# Shaping a Minibinder against Ribonuclease H

The surface we are concerned with belongs to bacterial Ribonuclease H, the enzyme that cuts the RNA strand of RNA–DNA hybrids. It spans strands, helices and loops, and it offers a binder mixed chemistry: acids, bases, many asparagines and some hydrophobic side chains.

Here is the target: MIQIHTDGSCLGNPGAGGWAAVIVNGTEREEIFGGEKHTTNNRMELTAAIRALEKIPAGESVELFTDSSYLKNAFTNGWLVKWKSNGWRTANKSPVLNRDLWLELDALIAVRAVKFNWVKGHAGNRFNERCDFLARTTAEKIQRGQLSPPKPMNIPKPKPTPKANRPIQLSLFDL

And here is the 65-residue helical minibinder we started from: SEEEEEDARMLRFFPPEARGIVSEYFEDMRRAGPGNPEKRAAIERYLRKRLMSFEEQFTQFLRTR

Predicted complex (target, then binder):
């Protein structure tokens, strides 16, 4: 069974963002990643899934692992089914946010057997943590004016975060 | 407990729609404990990501009213 692990990251909302995927096929492993100067976290989560599924031949079966509540809710709460039936509009009749990317994802899923597996971030899944690292690093390079994705892999161990945690003062405005 | 009471006070600073996300963060941090800074940093990054996702959806809702 082919496995895809994805993650997205964004340094502002909107802001510089990155996405990553790790594709595992038996003993083979491929890492892909990229980013955009002005995007959102949800767009990067969608993009990671889209770019990874594009690597999978039509007709294949694949398990896709993500920690994205946005993707989870669309599939498990029936949002996607409803959007397809109503012309991709919300309850308020506005176009669904990120409709362009949802249309791409839907087309890819239509010709593949994709099983979504919802994982909790930071829960010890090493592929999810690898994707988080790649996506964040890519976003940071783009923010600094380094617009290319990182070069093809040397696959180092993920580094621990060296700094002690700080108390978080959280609000909708602090992100 | 005193931690749970402080958490409840902190939750009041968030919109009701975000309180579930923040409550899970508090529980995760309690479970992780103070002795694992790498785990705590990952929990913080995950919270930020979830709030950014929520904020985007909430902002669109406000714009369509």
């Amino acid at each position: 069974m082919i496995q895809i692990h994805t993650d997205g990251s964004c340094l502002g909302n909107p802001g510089a963002g990155g996405w990553a995927a790790v594709i595992v096929n038996g003993t083979e492993r491929e890492e892909i990643f990229g980013g955009e100067k002005h995007t959102t976290n949800n767009r990067m989560e969608l993009t990671a899934a889209i770019r990874a599924l594009e690597k999978i031949p039509a007709g294949e079966s694949v398990e896709l692992f993500t920690d994205s509540s946005y993707l989870k809710n669309a599939f498990t709460n029936g949002w996607l089914v409803k959007w397809k039936s109503n012309g991709w509009r919300t309850a308020n009749k506005s176009p669904v946010l990120n409709r362009d990317l949802w249309l791409e994802l839907d087309a890819l899923i239509a010709v593949r057997a994709v099983k979504f597996n919802w994982v909790k971030g930071h829960a010890g899944n090493r592929f999810n943590e690898r994707c988080d690292f790649l996506a964040r690093t890519t976003a940071e390079k783009i923010q600094r004016g380094q617009l290319s994705p990182p070069k093809p892999m040397n696959i180092p161990k993920p580094k621990p975060t060296p700094k002690a945690n700080r108390p978080i003062q959280l609000s909708l405005f602090d992100l | 407990s005193e931690e749970e009471e402080e958490d409840a006070r902190m939750l009041r600073f968030f919109p009701p729609e975000a309180r579930g996300i923040v409550s899970e963060y508090f529980e995760d941090m309690r479970r992780a404990g103070p002795g694992n800074p790498e785990k705590r940093a990952a929990i913080e990054r995950y919270l930020r990501k979830r709030l950014m996702s929520f904020e985007e959806q909430f902002t669109q809702f406000l714009r369509t009213r």

Every complex was modeled, and every binding outcome was predicted from those models, with nothing measured. Each round mutated the best design so far, which I'll call the template.

## Round 1: E55D

Should the binder carry E55D, the prediction ran, its affinity would hold about steady. The mutation shortened an acidic side chain in helix 2. Neither this variant nor the starting design could be placed reliably on the target, so there were no contacts to compare, and the start remained the template.

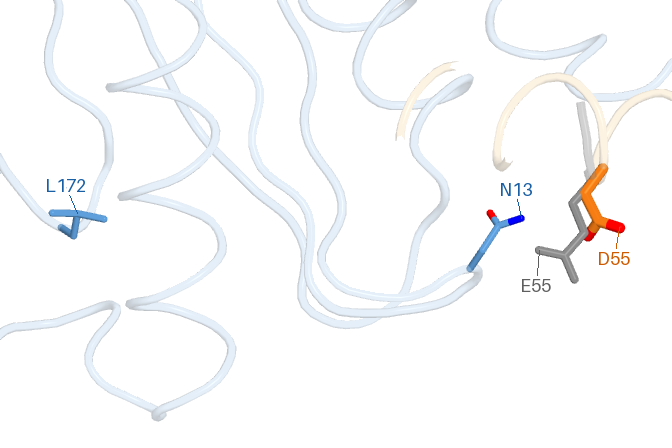
E55D is shown with target Asn13 and Leu172, with the old side chain gray, the new one orange and target residues blue. In every panel, a dashed line is a polar contact in that particular model; a bond that most other predictions lack is treated as absent in the text.

## Round 2: D28Q, Y46N and K49F

With D28Q, Y46N and K49F, predicted binding weakened. Helix 1 lost an acid, while helix 2 traded a ring for an amide and a positive charge for a ring. With three simultaneous changes and no dependable placement, we couldn't assign blame.

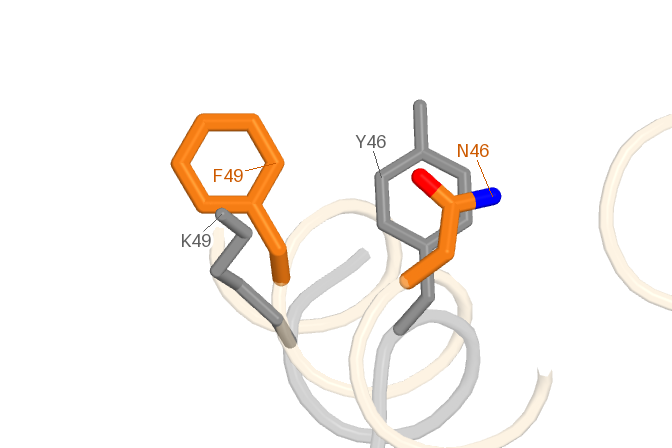
K49F and Y46N are shown with the old binder laid onto the new pose and no target residue close enough to draw.

## Round 3: K49E

Relative to the template, K49E weakened the modeled association. This charge reversal in helix 2 hinted that the binder's lysine might face something acidic, though the docking was too uncertain to show a partner. Lys49 stayed.

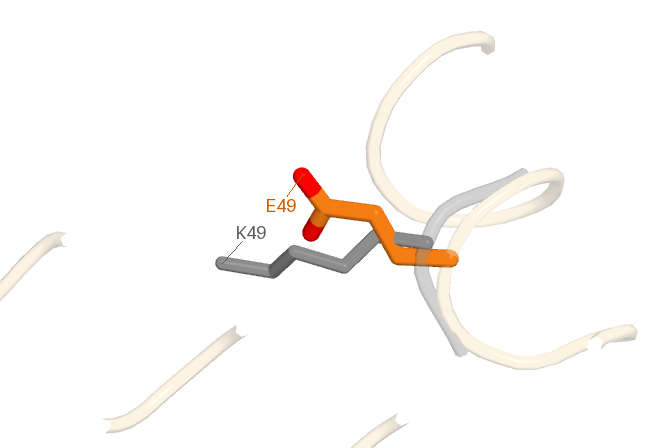
K49E is shown with the old binder overlaid on the new pose and no target residue within drawing range.

## Round 4: P15D, E38D and R48A

With P15D, E38D and R48A, the binder was expected to bind less tightly. Spread over both helices, these mutations made it more negative, as K49E had. That may have mattered, but there were no trustworthy contacts to check.

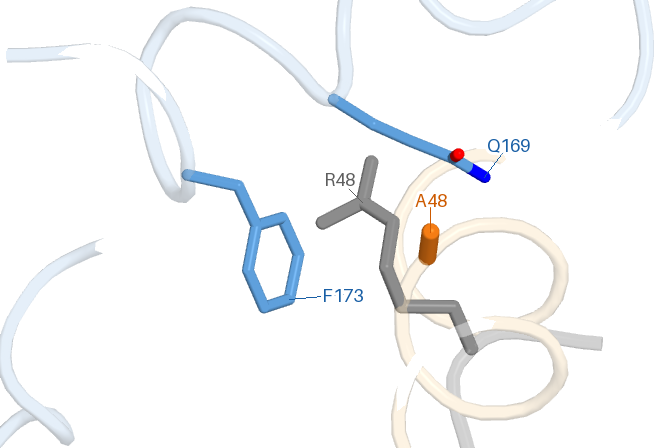
R48A is shown with target Gln169 and Phe173, with the old binder laid onto the new pose.

## Round 5: F54W

When the binder carried F54W, its computed affinity stayed about level. A larger aromatic side chain in helix 2 left its position on the target unresolved, and the template kept phenylalanine.

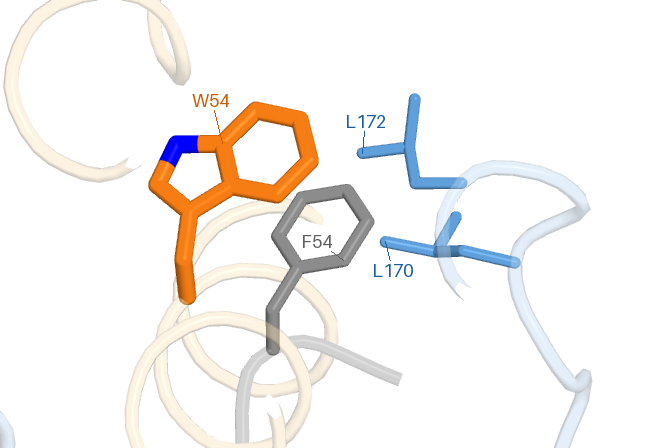
F54W appears beside target Leu170 and Leu172.

## Round 6: E44H and M52R

With E44H and M52R, predicted binding held roughly steady. Helix 2 lost an acid and gained a base without finding a definite seat, so simply making the binder more positive seemed insufficient.

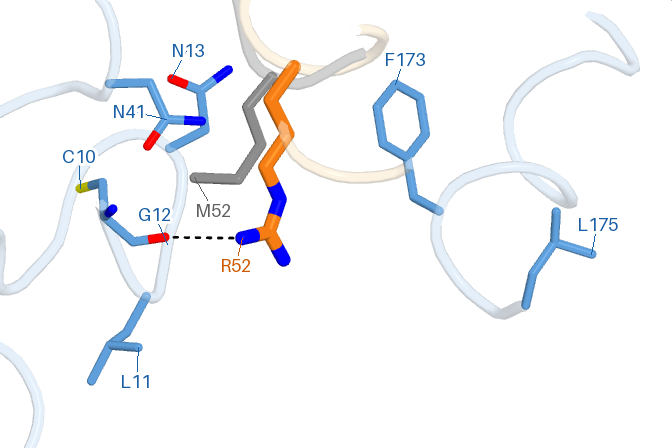
M52R appears among target residues including Cys10, Asn13 and Asn41.

## Round 7: Q57I

Compared with the template, Q57I weakened the predicted association. Isoleucine lacks glutamine's hydrogen-bonding amide, and its branched shape is less suited to a helix. Either could have hurt in helix 2, but the uncertain model couldn't tell us.

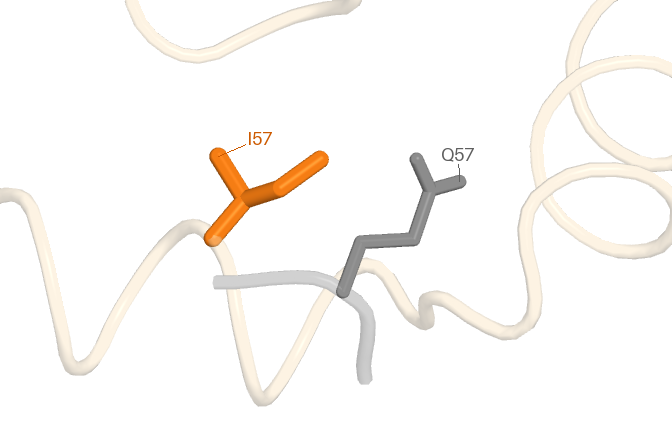
Q57I is shown with the old binder superposed on the new pose and no target residue near enough to draw.

## Round 8: M52Q

With M52Q, the binder was expected to bind about as tightly. A polar side chain replaced a greasy one of similar length in helix 2, and the placement remained doubtful.

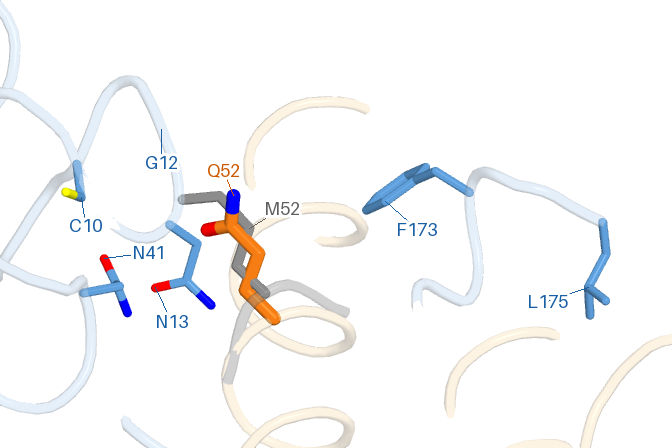
M52Q is shown with target residues including Gly12, Asn13 and Asn41.

## Round 9: R40K

Should the binder carry R40K, its affinity was predicted to change little. The swap preserved a positive charge in helix 2 and gave no credible interface. Our template was still the starting design.

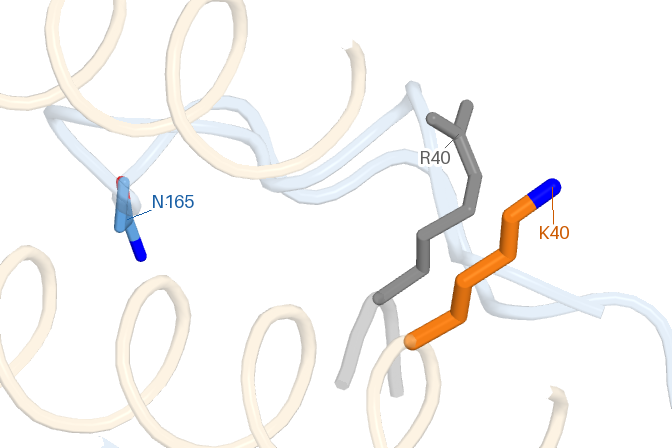
R40K appears beside target Asn165.

## Round 10: Q60Y

With Q60Y, predicted binding improved greatly. Where the glutamine version had no reliable contacts, the binder now took a definite position. Its Tyr60, late in helix 2, hydrogen-bonded to the backbone of target Pro95 and lay against Pro95, Val96 and Leu97.

That target loop offered a run of nonpolar side chains, and a broad aromatic ring plausibly covered them better than a flexible amide could. This variant became the template.

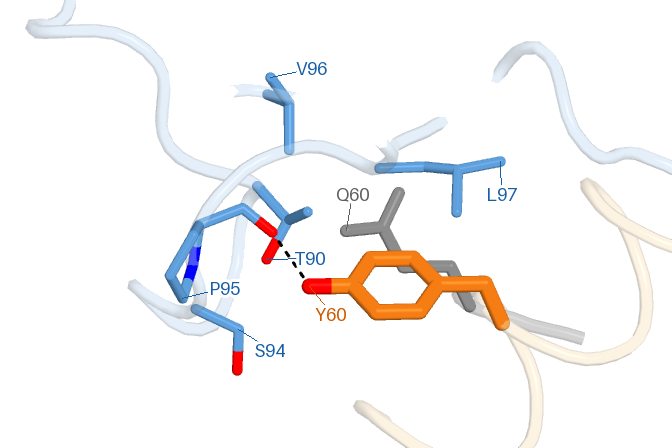
Q60Y is shown with target Thr90, Ser94, Pro95, Val96 and Leu97.

## Round 11: P15A and K39Q

Relative to the template, P15A and K39Q strengthened the modeled association. In binder helix 1, Pro15 had grazed target Leu170, whereas alanine made no lasting contact. In helix 2, Gln39 kept the lysine's hydrogen bond to the backbone of target His122 and also bonded to its side chain.

The binder shifted, too. Its Phe13 came to rest on target Trp79 and its Glu17 hydrogen-bonded to target Asn73, while its Tyr60 and Arg63 lost their packing on target Pro95 and Pro162, respectively. Removing a proline may have regularized helix 1, but neither mutation was tested alone. Both were carried forward.

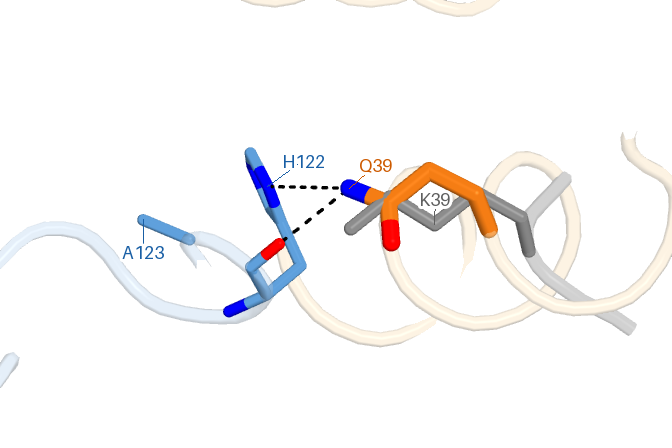
K39Q appears with target His122 and Ala123.

## Round 12: E3D and E55D

With E3D and E55D, the binder was expected to bind about as tightly as before. Position 3, in helix 1, went from no stable contact to brushing target Asn92. Binder Asp55 preserved the glutamate's hydrogen bond to target Asn13, so the shorter acid apparently still reached. The bond from binder Glu17 to target Asn73 disappeared, and the template stood.

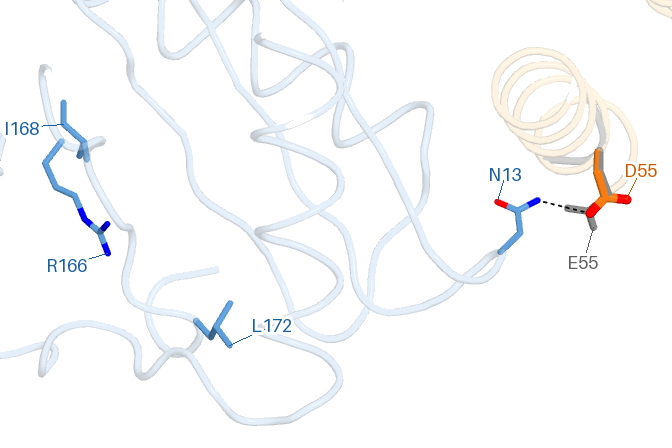
E55D is shown with target Asn13, Arg166, Ile168 and Leu172.

## Round 13: P37E, R50K and E55D

When the binder carried P37E, R50K and E55D, all in helix 2, its computed affinity fell. Position 37 made no lasting contact either way. Binder Arg50 had hydrogen-bonded to target Ser69, which lysine merely grazed, and this time Asp55 missed the bond to target Asn13.

Elsewhere, binder Phe13, Glu17 and Tyr46 lost their respective interactions with target Trp79, Asn73 and the Asp67 backbone, although Lys49 gained a bond to the backbone of target Gly8. Arginine's longer reach may have mattered, but R50K was never isolated.

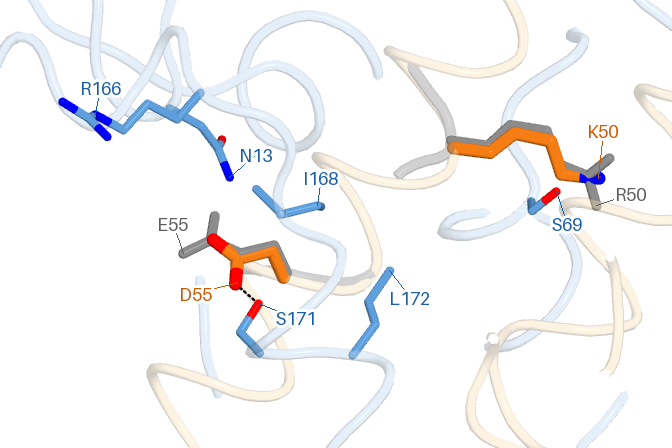
E55D and R50K appear with target residues including Asn13 and Ser69.

## Round 14: E3D

With E3D alone, predicted binding held about steady. Neither acid engaged the target consistently from this end of helix 1, which probably explained the indifference. The template kept Glu3.

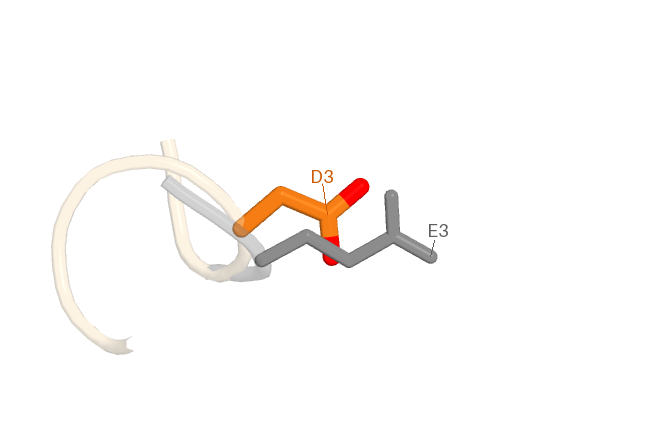
E3D is shown with no target residue close enough to draw.

## Round 15: E3D and P34R

Relative to the template, E3D and P34R sharply weakened the predicted association. Neither original residue had held on to the target, yet the variant could no longer be placed with confidence.

Because E3D alone had been tolerated, suspicion fell on P34R. Proline restricts the backbone, and binder Pro34 may have shaped the loop that kept the two helices aligned. It stayed in the template.

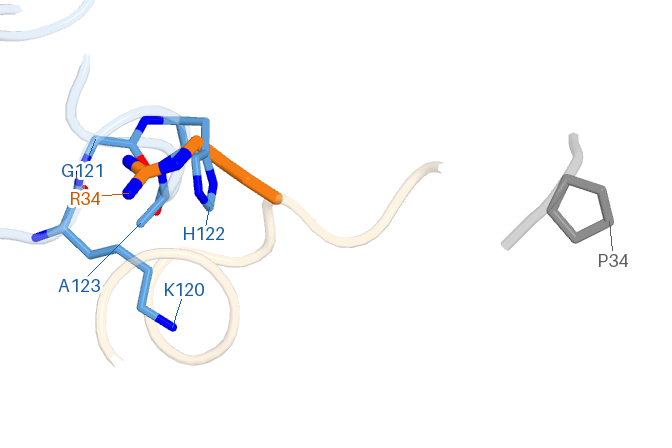
P34R is shown with target Lys120, Gly121, His122 and Ala123, with the variant laid onto the earlier design's pose.

## Round 16: P16S, S23T and E44R

With P16S, S23T and E44R, the binder was expected to bind more tightly. None of these positions, two in helix 1 and one in helix 2, touched the target steadily before or after. Binder Lys49 gained a hydrogen bond to the backbone of target Gly8, but that bond had also accompanied the decline in round 13.

The contacts therefore didn't explain the gain well, and helix stability or overall charge may have contributed. All three mutations entered the template.

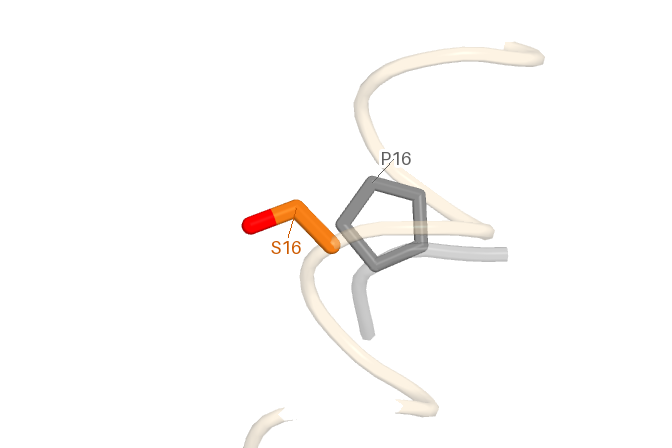
P16S is shown with no target residue within drawing range.

## Round 17: Q39M and L47F

Should the binder carry Q39M and L47F, both in helix 2, its affinity was predicted to stay about the same. Met39 leaned on target His122 where glutamine had bonded to the backbone, and Phe47 skimmed that histidine where leucine had made no regular contact.

Binder Glu6 gained a hydrogen bond to the backbone of target Ala91, while binder Tyr46 lost its bond to the backbone of target Asp67. Gains and losses may have canceled, and neither mutation was kept.

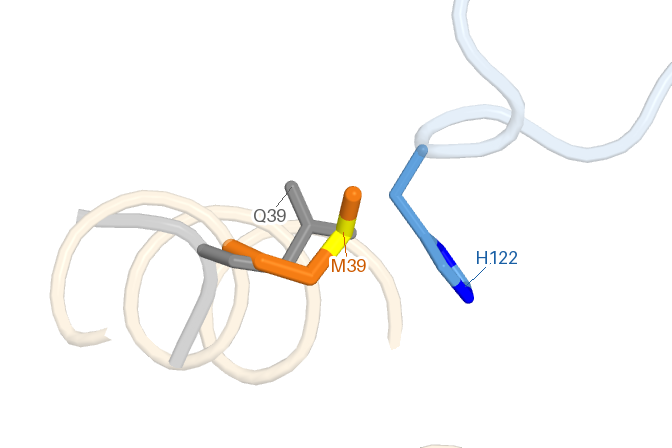
Q39M appears beside target His122.

## Round 18: E55Q and Y60W

With E55Q and Y60W, modeled binding was essentially unchanged. In helix 2, Gln55 only brushed target Asn13, to which glutamate had hydrogen-bonded. Trp60 retained the tyrosine's bond to the backbone of target Pro95 and its packing on Val96 and Leu97, though not the packing on Pro95 seen in this template. Binder Glu3 also settled against target Asn92.

The loop seemed to accept either aromatic residue, and the template stood.

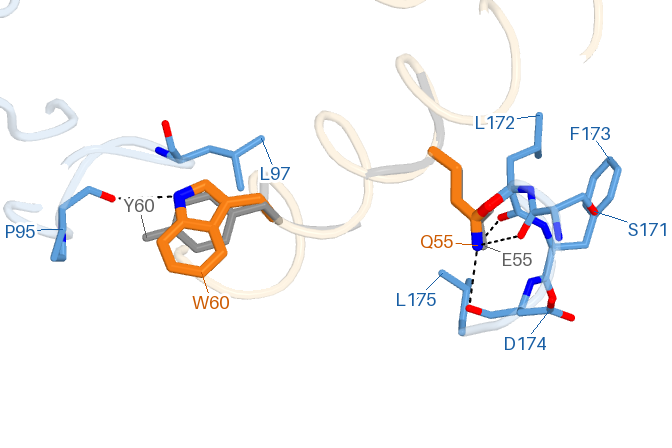
Y60W and E55Q are shown with target residues including Pro95, Leu97 and Leu172.

## Round 19: Q39F, T64R and R65Y

Relative to the template, Q39F, T64R and R65Y did not appreciably alter the predicted association. Binder Phe39 exchanged the hydrogen bond to target His122 for packing. At the end of helix 2, Thr64 had bonded through its backbone to target Asn92 and rested on Ser94, whereas arginine simply lay against Asn92. In the binder's tail, Tyr65 lost the arginine's glancing contact with that asparagine.

Binder Glu3 gained packing on target Asn92, and binder Glu6 a bond to the backbone of target Ala91, perhaps compensating. These mutations were not adopted.

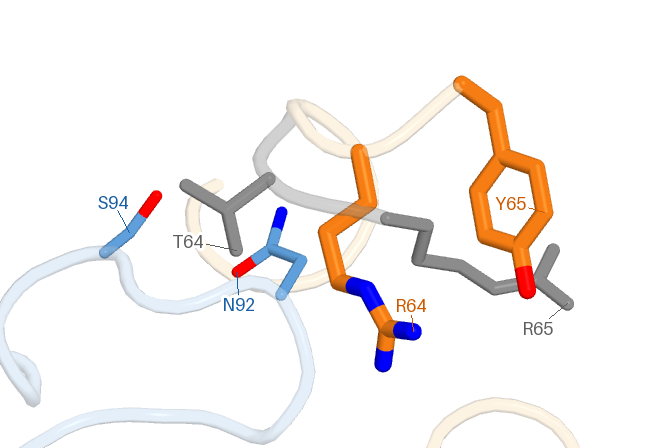
T64R and R65Y appear with target Asn92 and Ser94.

## What this target wants from a binder

The best design came from round 16 and carried P15A, P16S, S23T, K39Q, E44R and Q60Y. It had a confidently modeled interface and was predicted to bind far better than the start.

Its sequence was: SEEEEEDARMLRFFASEARGIVTEYFEDMRRAGPGNPEQRAAIRRYLRKRLMSFEEQFTYFLRTR

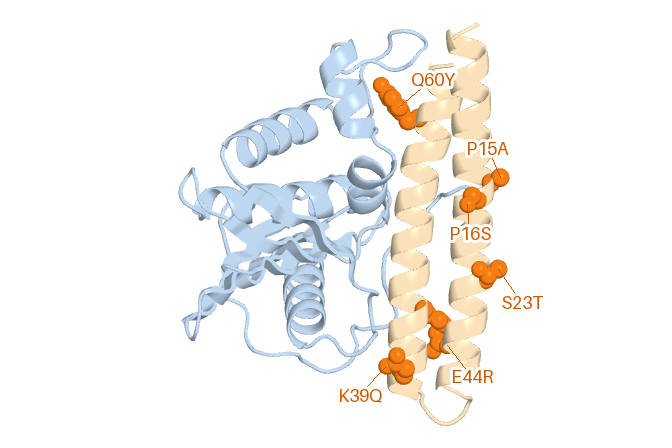
The whole final complex is shown with the target pale blue, the binder pale orange and side chains that differ from the start as orange spheres.

Above all, the predictions favored an aromatic residue at binder position 60, against the target loop from Pro95 to Leu97. Tyrosine alone brought a large gain, and tryptophan appeared acceptable.

They also favored a positive charge at position 49, where lysine formed salt bridges with target Asp7, Glu45 and Asp67. In hindsight, that acidic cluster could explain why both variants lacking the lysine fared worse. Farther along helix 2, the favored side chains were polar: Ser53, Glu55 and Glu56 hydrogen-bonded to the target patch of Asn13, Thr40 and Asn42, and binder Gln57 lay against target Tyr70 and Leu97.

Target His122 was surrounded by binder Asp28, Gln39, Ile43 and Tyr46, with Asp28 also pairing with target Lys120. Position 39 seemed to accept either hydrogen bonding or hydrophobic packing. From helix 1, Glu6 paired with target Lys82, Phe13 covered target Trp79, and Glu17 bonded to target Ser69 and Asn73, although those three positions were never mutated.

As for what to avoid, the predictions went against an acid at binder position 49, isoleucine at 57 and, by inference, arginine in place of Pro34. More tentatively, they favored keeping Arg50. Prolines had to be judged by location: those in helix 1 were removed in combinations that improved predicted binding, while the one in the connecting loop appeared worth protecting.